The starting design was a nanobody that sat with its CDR2 loop along a strand of its target, a Bacillales protein from a MazF family toxin-antitoxin system. All structures and binding outcomes described here were predicted computationally, and none was measured.

Target sequence: MNTNDVGFAFVSFKGAKGGKERPIFIVEVTEQDIVFYSITSQYETKSPAIQRQYYQIVQWQEAGLKKPSWIDIGSKRVVEKSMLAFDVVGELSTEDIQGLADFIEHYTRIN

Starting design: QVQLQESGGGLVQAGGSLRLSCAASGNTSEVGLVGWYRQAPGKEREFVAAIGRRGSAAYADSVKGRFTISRDNAKNTVYLQMNSLKPEDTAVYYCASNGGKYWGQGTQVTVSS

The two are predicted to dock like this:
């Protein structure tokens, strides 16, 4: 797995029953750790406060996703590599890499 | 469009080993993450281990160091090697893929003291 990969993951948290397979975006891969955000297609059912932290992926088909999707910048996680099973389906486009960076900068400035 | 079939369960003494297999058939190119789950009588189904197509794997704390998940993509089969088995590992073991879209029928593992 590599930086900017999009794929499906199962995360095994210590002490947790560890939930569902879900799509994620890989932000950074270090020697020991994976940094990622959750991806969701459930935008319209969220409160306005939650929606404000969702970045809309422009080229979601190019990223390997099957429907319009958002990156939840409020969901940043850092886990050991051994806690994450990952299956790559694509990678974020150059347009969306820049768009996400701009989105995070703006969100951080006003919150 | 995908069928999963478990095999390799049985009766084993504590400290023993078993190897479970999860064979996929049908539209096997659709199979991504494969997970093993288990359910003991009267308990909720719990996560055991999962593996992606390129070998990225995760384990529940209760089995880490004792169980190893592996995958042979040429045979469309995922394996669970279970070592140092304990009576609390007694359960029906299921494989599932694609976030629970496809499930096998289960294989019984019974560990006697």
């Amino acid at each position: 797995m590599n930086t900017n990969d999009v794929g499906f993951a199962f995360v095994s948290f210590k002490g947790a029953k560890g939930g569902k397979e879900r799509p994620i975006f890989i932000v950074e891969v270090t020697e020991q750790d994976i940094v990622f955000y959750s991806i969701t297609s459930q935008y319209e059912t969220k409160s306005p406060a939650i929606q404000r932290q969702y970045y809309q992926i422009v080229q979601w088909q190019e990223a390997g996703l099957k429907k319009p999707s958002w990156i939840d910048i409020g969901s940043k996680r850092v886990v050991e590599k051994s806690m994450l099973a990952f299956d790559v389906v694509g990678e974020l486009s150059t347009e969306d890499i820049q768009g996400l960076a701009d989105f995070i900068e703006h969100y951080t400035r006003i919150n | 469009q995908v069928q999963l079939q478990e095999s390799g369960g049985g009766l084993v003494q504590a400290g023993g080993s078993l190897r479970l297999s999860c064979a996929a058939s049908g539209n096997t190119s659709e199979v991504g993450l494969v997970g093993w789950y288990r359910q003991a009588p009267g308990k909720e189904r719990e996560f055991v281990a999962a593996i992606g197509r390129r070998g990225s794997a995760a384990y529940a704390d209760s089995v880490k160091g004792r169980f190893t998940i592996s995958r042979d993509n040429a045979k469309n089969t995922v394996y669970l090697q279970m070592n140092s088995l304990k009576p609390e590992d007694t359960a029906v073991y299921y494989c599932a893929s694609n976030g629970g879209k496809y499930w096998g029928q289960g294989t019984q593992v019974t560990v006697s003291s």

Residues are numbered sequentially along each chain rather than by an antibody scheme. In the binder's CDR1, Leu33 rested in a target patch formed by Phe8, Ala9, Glu21, Ala85, Phe86 and Asp87. CDR2 followed the target from Met83 to Asp87, while Gly99 of CDR3 reached target Glu21. From the framework, Phe47 lay against target Phe10 and Ser12, and Glu46 formed a salt bridge with target Lys17. Every replacement was made in the binder, and each variant was compared with the parent sequence, the best design up to that point.

The first variant, Arg54→Leu, altered a CDR2 residue that only grazed target Val88. Computed binding was essentially unchanged, and the parent sequence was kept. Leucine made the same marginal contact, and a new backbone hydrogen bond between binder Phe47 and target Lys17 brought no evident benefit.

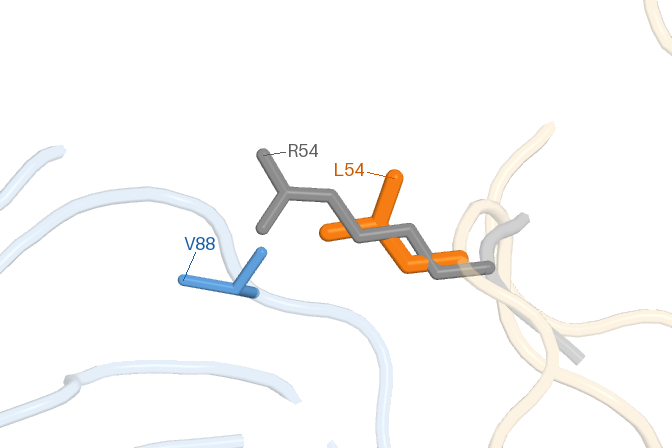
Arg54→Leu beside target Val88, with the old side chain in gray, the new one in orange and the target's residues in blue. Throughout, dashed lines are the polar contacts of just the one model drawn; the text goes by what most predictions agree on, which may be fewer bonds.

Leu33→Gly removed the CDR1 side chain lying among target Phe8, Ala85, Phe86 and their neighbours. The modelled interface deteriorated sharply, and the binder could no longer be placed reliably. Glycine offers no side chain to cover this largely nonpolar patch, so an important anchor had probably been lost.

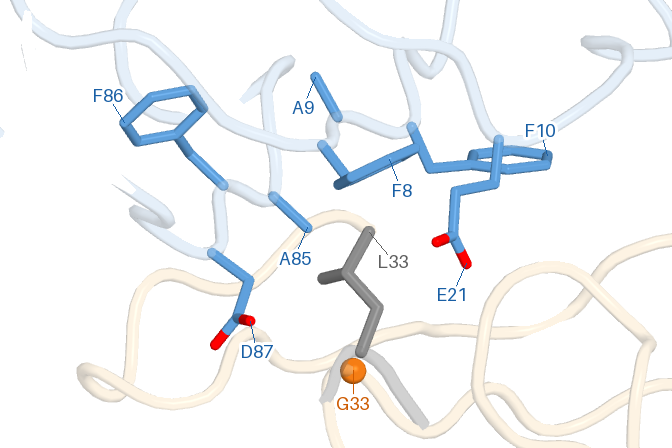
Leu33→Gly, laid onto the parent's pose, with target Phe8, Glu21, Ala85 and Phe86.

The next variant combined Leu33→Val, Arg53→Lys, Tyr59→Leu and Gly99→Thr. Besides Leu33 in its patch, these involved the salt bridge from Arg53 to target Asp87 and the backbone hydrogen bonds from Tyr59 and Gly99 to target Ser12 and Glu21, respectively. Computed binding went down steeply, leaving no dependable pose. Valine may have been too short to stand in for leucine, but its effect could not be separated from the others.

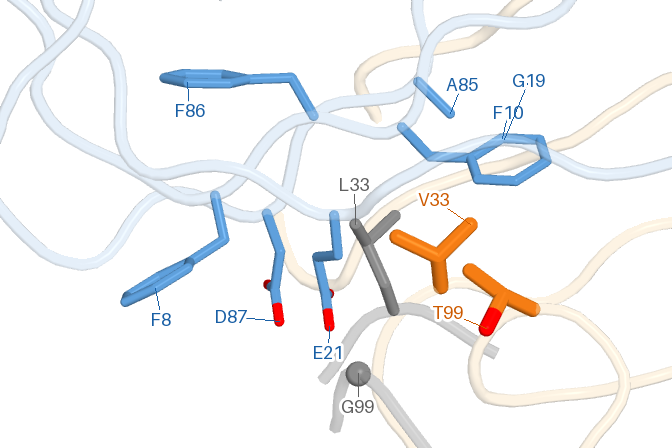
Leu33→Val and Gly99→Thr near target Phe8, Phe10, Glu21 and Ala85.

Leu33→Ile and Arg53→Thr changed the same contacts with the nonpolar patch and target Asp87. They came with Ala50→Val, at a residue just reaching target Phe10 and Ala85, and Ala57→Gly, at one skirting target Lys81, Ser82, Leu84 and Ala85. The modelled interface deteriorated so far that the binding orientation became uncertain. Isoleucine is as hydrophobic as leucine but branches closer to the backbone, and threonine cannot form a salt bridge; either difference could have contributed.

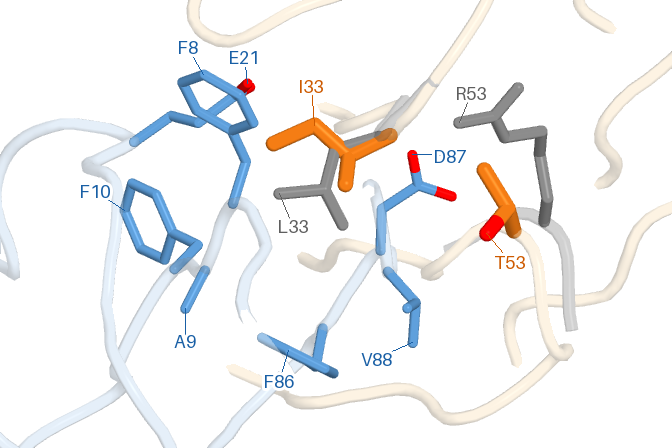
Leu33→Ile and Arg53→Thr, laid onto the parent's pose, with target Phe8, Phe86 and Asp87.

Another variant carried Leu33→Asn, Ile51→Asp, Arg53→Tyr and Tyr59→Thr. Ile51 had only brushed target Ala85, whereas the others had engaged the target's nonpolar patch, Asp87 and Ser12. Computed binding went down by a wide margin, and no convincing complex emerged. A polar amide probably suited the patch poorly, and a charge at position 51, which usually faces the nanobody's core, may have disturbed CDR2.

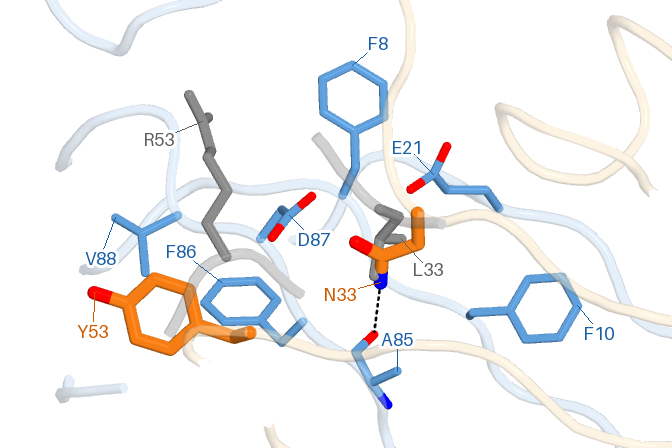
Leu33→Asn and Arg53→Tyr with target Phe8, Glu21, Phe86 and Asp87.

Leu33→Glu, again in the patch, was tested with Gly52→Ile, Arg54→Ala and Ser56→Asp. Gly52 had lightly touched target Phe86 and Asp87, Arg54 had grazed target Val88, and Ser56 had hydrogen-bonded to the target backbone at Leu84 and Phe86. The modelled interface deteriorated severely, with no trustworthy contacts left to inspect. Repulsion between the added carboxylates and the target's Glu21 and Asp87 was one plausible cause.

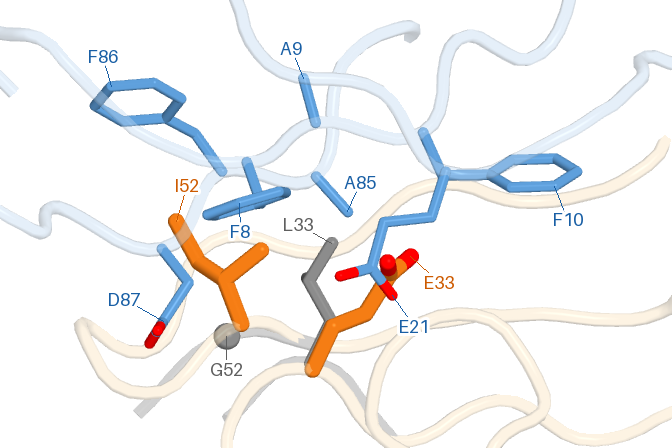
Leu33→Glu and Gly52→Ile, laid onto the parent's pose, with target Phe8, Glu21, Phe86 and Asp87.

Gly32→His, Leu33→Arg, Gly52→Gln and Ala57→Tyr all introduced larger side chains. Leu33 had occupied the patch, both glycines had lain at the edge of target Asp87, and Ala57 had skirted the target stretch around Leu84. Computed binding went down heavily, and the pose was unresolved. Charge in the patch or crowding along the target strand may have been responsible.

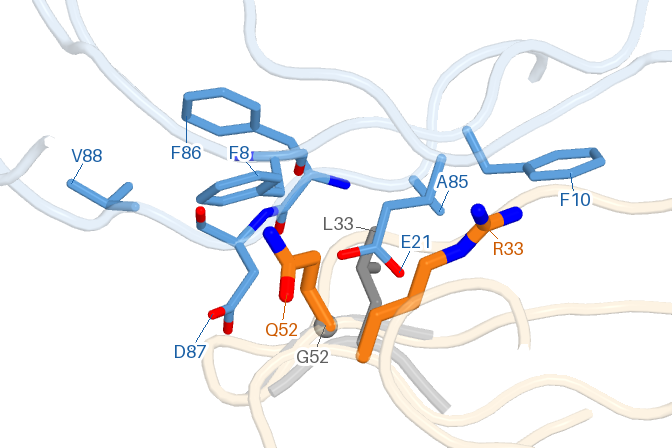
Leu33→Arg and Gly52→Gln, laid onto the parent's pose, with target Phe8, Ala85, Phe86 and Asp87.

Leu33→Asn and Arg53→Lys, at the contacts with the patch and target Asp87, were then joined by Ile51→Leu and Ala57→Phe, at residues loosely adjoining target Ala85. The modelled interface deteriorated greatly, again without a reliable placement. Every variant lacking Leu33 had so far behaved alike, which suggested a shared cause, although only the glycine replacement had isolated that position.

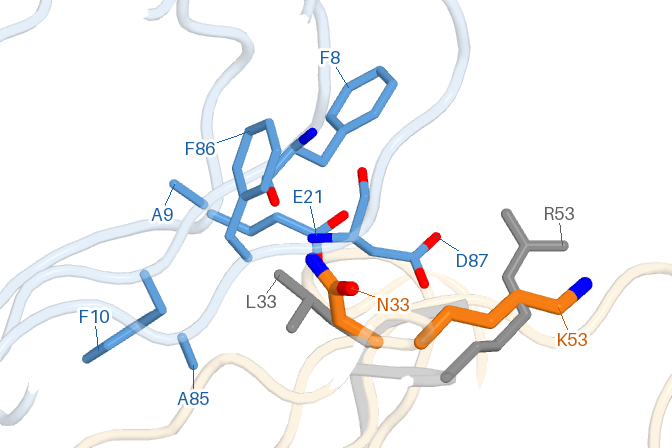
Leu33→Asn and Arg53→Lys, laid onto the parent's pose, with target Phe8, Glu21, Ala85 and Asp87.

Ala58→Thr enlarged a CDR2 residue that rested on target Met83, Leu84 and Ala85. Computed binding went up, and this variant became the parent sequence. Threonine kept those contacts, packed against and hydrogen-bonded to target Ser12, and bonded to the target backbone at Ser82 and Met83. Binder Ala50 also settled against target Phe10. The branched side chain apparently filled space that alanine had left open.

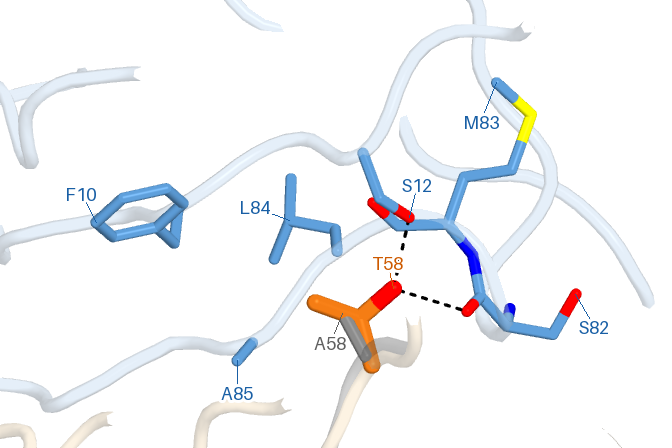
Ala58→Thr among target Ser12, Ser82, Met83, Leu84 and Ala85.

Gly32→Asn added a side chain where CDR1 had made only glancing contact with target Asp87. The modelled interface deteriorated drastically, and no pose could be assigned with confidence. The glycine's sparse contacts did not explain this; the loop, as it then sat, may have been unable to accommodate asparagine.

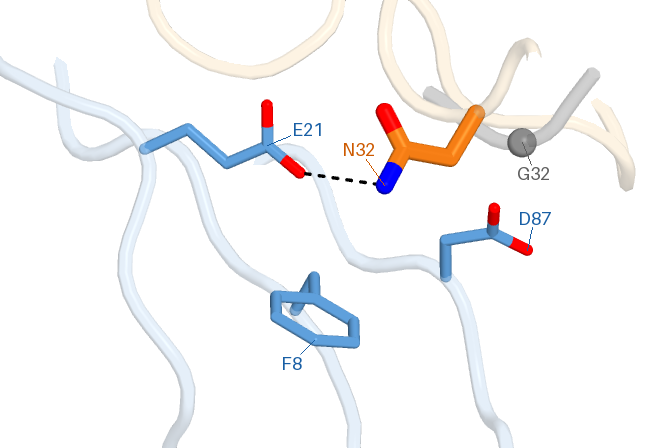
Gly32→Asn near target Phe8, Glu21 and Asp87.

Arg54→Leu was next made in the Thr58 parent sequence, where the arginine lay against target Val88. This time computed binding went up, and the replacement was carried forward. Leucine only skimmed Val88, and binder Ala50 lost its packing with target Phe10, so the contacts gave no clear reason for the gain. The value of this replacement evidently depended on the surrounding sequence.

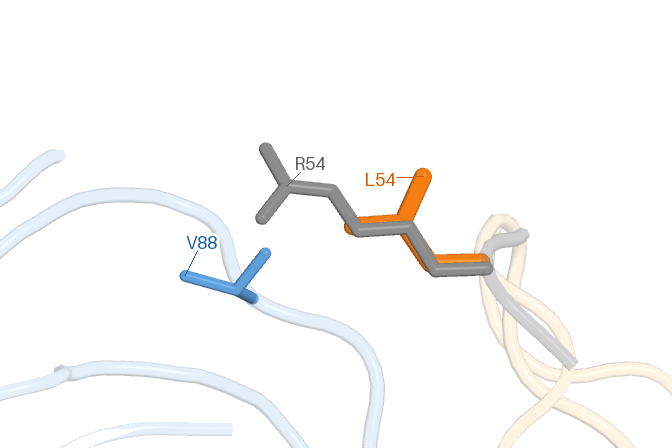
Arg54→Leu next to target Val88.

The following variant comprised Leu54→Glu, Ala57→Thr, Thr58→Ala and Gly99→Arg. Leu54 and Ala57 had been peripheral, Thr58 had bridged target Ser12 and the Ser82 to Ala85 stretch, and the Gly99 backbone had bonded to target Glu21. Computed binding went down. Arg99 added packing against target Phe8 and Glu21, but Ala58 retained only target Ala85, and CDR2 lost hydrogen bonds to target Leu84 and Asp87. A looser fit at position 58 was a likely contributor, given the earlier gain from threonine alone.

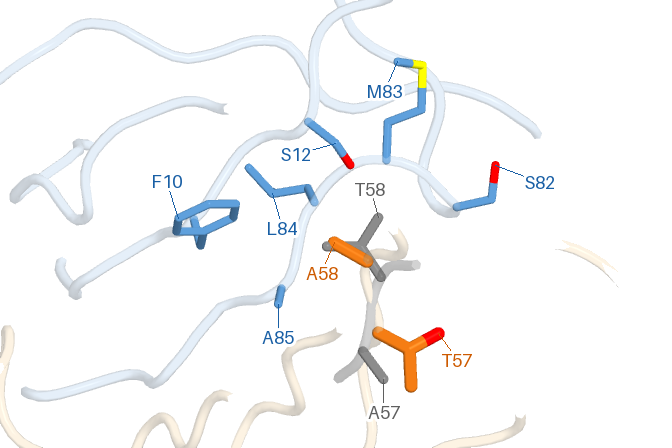
Thr58→Ala and Ala57→Thr with target Ser12, Met83, Leu84 and Ala85.

Gly32→Asn, Leu33→Phe, Thr58→Val and Gly99→Asn were introduced together. Gly32 had bordered target Asp87, Leu33 had filled the nonpolar patch, Thr58 had hydrogen-bonded to target Ser12 and Ser82, and Gly99 to target Glu21. The modelled interface improved, and all four replacements entered the parent sequence.

Phe33 now lay against target Phe8, Ala9, Phe10, Glu21 and Ala85, and Val58 against target Phe10, Met83, Leu84 and Ala85. Target Glu21 formed hydrogen bonds with binder Asn32, the Phe33 backbone and, through its own backbone, Asn99, which also packed against target Lys20. Binder Arg53 lost its salt bridge to target Asp87, while Leu54 gained a backbone hydrogen bond to that residue. Nonpolar packing around Phe10 and polar pairing around Glu21 probably acted together, though no single replacement could be credited. Asn32, so costly alone, was accommodated in this company.

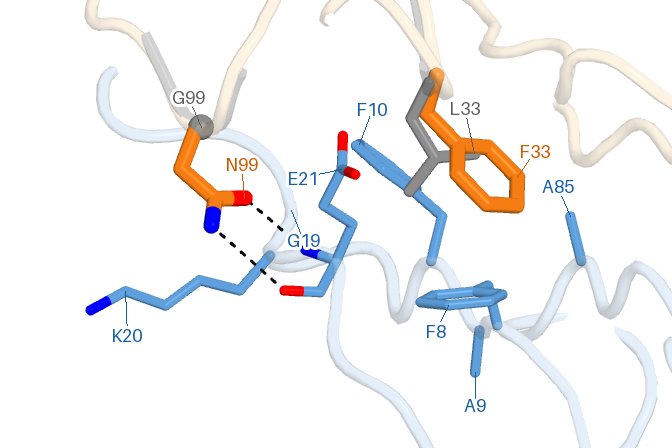
Leu33→Phe and Gly99→Asn, with the old binder laid onto the new pose, among target Phe8, Phe10, Lys20 and Glu21.

Asn99→Asp placed a charge on the CDR3 residue that contacted target Lys20 and the Glu21 backbone. Computed binding held roughly steady, so asparagine was retained. Aspartate preserved both contacts but sat close to the like charge of Glu21, a penalty that attraction to Lys20 may have offset.

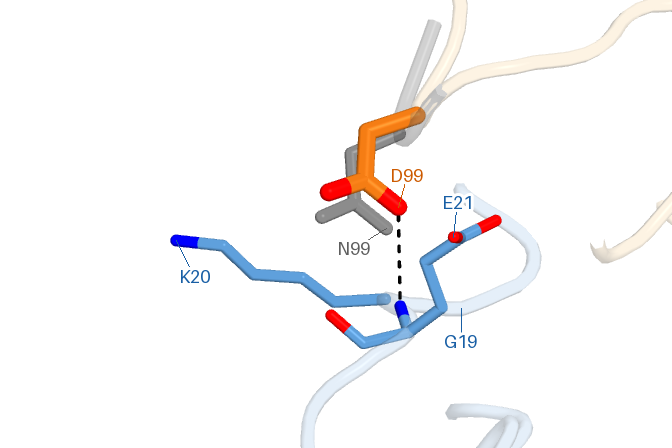
Asn99→Asp beside target Gly19, Lys20 and Glu21.

Phe33→Asn, Gly52→Leu, Arg53→Asn and Asn98→Val spanned all three loops. Phe33 had covered target Phe8 and Phe10, Gly52 had grazed target Asp87, the Arg53 backbone had bonded to it, and Asn98 had just reached target Glu21. Computed binding went down substantially. Leu52 gained packing along target Ala85 to Asp87 and Val98 against target Phe10, but Asn33 made only a hydrogen bond to target Glu21, and binder Asn32 and Asn99 lost theirs. The added packing seemingly could not compensate for losing the aromatic anchor and its neighbouring bonds.

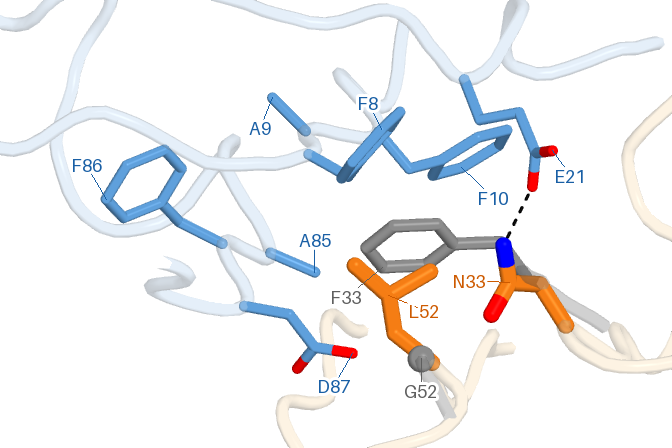
Phe33→Asn and Gly52→Leu with target Phe8, Phe10, Glu21 and Asp87.

A further variant brought together Asn32→Arg, Gly52→Glu, Arg53→Lys and Ser56→Thr. Asn32 had bonded to target Glu21, Gly52 and Arg53 had faced target Asp87, and Ser56 had fitted against target Ala85 and Phe86 while hydrogen-bonding to Phe86 and Asp87. The modelled interface deteriorated profoundly, leaving the binder's position in doubt. A carboxylate beside Asp87, or extra bulk in this closely fitted region, could have prevented CDR2 from seating.

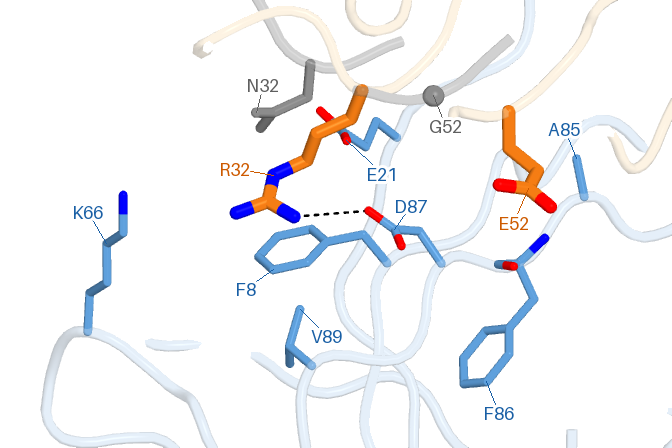
Asn32→Arg and Gly52→Glu near target Glu21, Ala85, Phe86 and Asp87.

Arg53→Trp and Leu54→Asn changed residues whose backbones bonded to target Asp87, while the accompanying Ala57→Leu and Tyr59→Phe changed residues in faint contact with target Ala85 and Ser82, respectively. Computed binding went down a long way. Trp53 and Asn54 kept the backbone bonds, and Leu57 and Phe59 remained peripheral, but binder Ser56 lost its backbone bond to Asp87. This hinted at a shifted loop, yet hardly accounted for so large a decline.

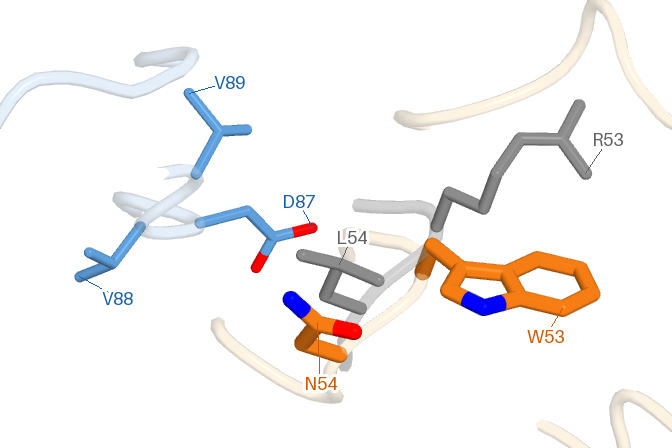
Leu54→Asn and Arg53→Trp with target Asp87, Val88 and Val89.

Gly55→Glu added an acidic side chain at a CDR2 position that scarcely met target Asp87. The modelled interface was about as good as before, and the parent sequence stood. Glutamate remained equally marginal, probably because it pointed into solvent.

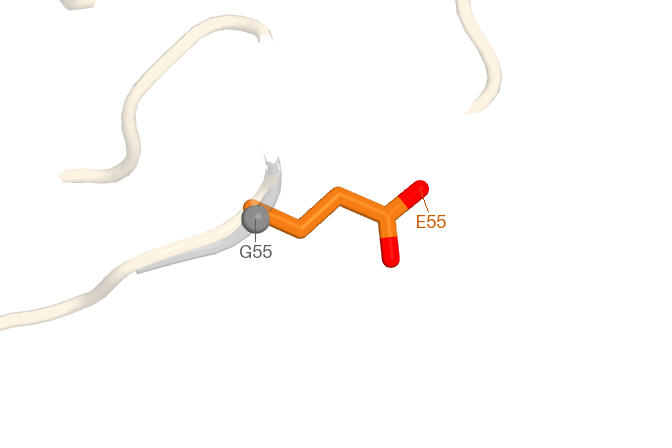
Gly55→Glu, with no target residue close enough to be drawn.

The best design overall therefore carried Gly32→Asn, Leu33→Phe, Arg54→Leu, Ala58→Val (by way of threonine) and Gly99→Asn. Its computed binding was far better than that of the starting design, and its interface was predicted with confidence.

Final design: QVQLQESGGGLVQAGGSLRLSCAASGNTSEVNFVGWYRQAPGKEREFVAAIGRLGSAVYADSVKGRFTISRDNAKNTVYLQMNSLKPEDTAVYYCASNNGKYWGQGTQVTVSS

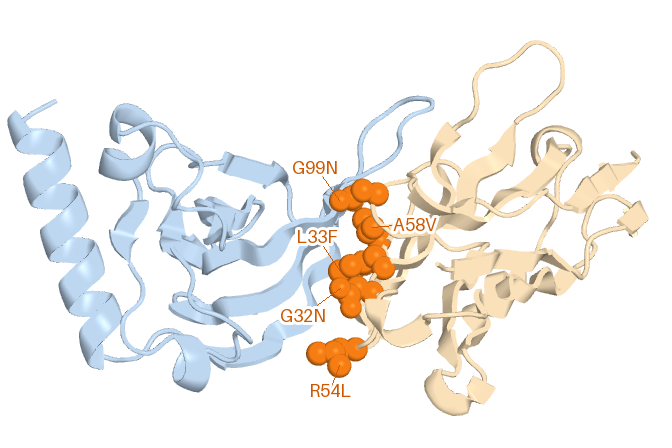
The whole final complex, with the target in pale blue, the binder in pale orange and the side chains that differ from the start as orange spheres.

Taken together, the predictions favored a large hydrophobic side chain at binder position 33, leucine or phenylalanine, over the target surface around Phe8 and Ala85, with binder Phe47 and Ala50 helping to cover target Phe10. At position 58 they favored a compact branched residue, threonine or valine, against target Met83 to Ala85. Around target Lys20 and Glu21, the best model used short hydrogen-bonding side chains: asparagine at position 99, where aspartate served about equally, and asparagine at position 32, which was accepted only alongside Phe33, Val58 and Asn99. Target Phe86 and Asp87 were held by binder Ser56, with the backbone of positions 53 and 54 also bonding to Asp87, and no salt bridge was required there. The predictions argued most directly against removing the side chain at position 33 or introducing Asn32 alone. Less certainly, because those replacements came in groups, they also disfavored polar, charged or β-branched residues at position 33, any enlargement of Gly52, and bulky residues at position 57.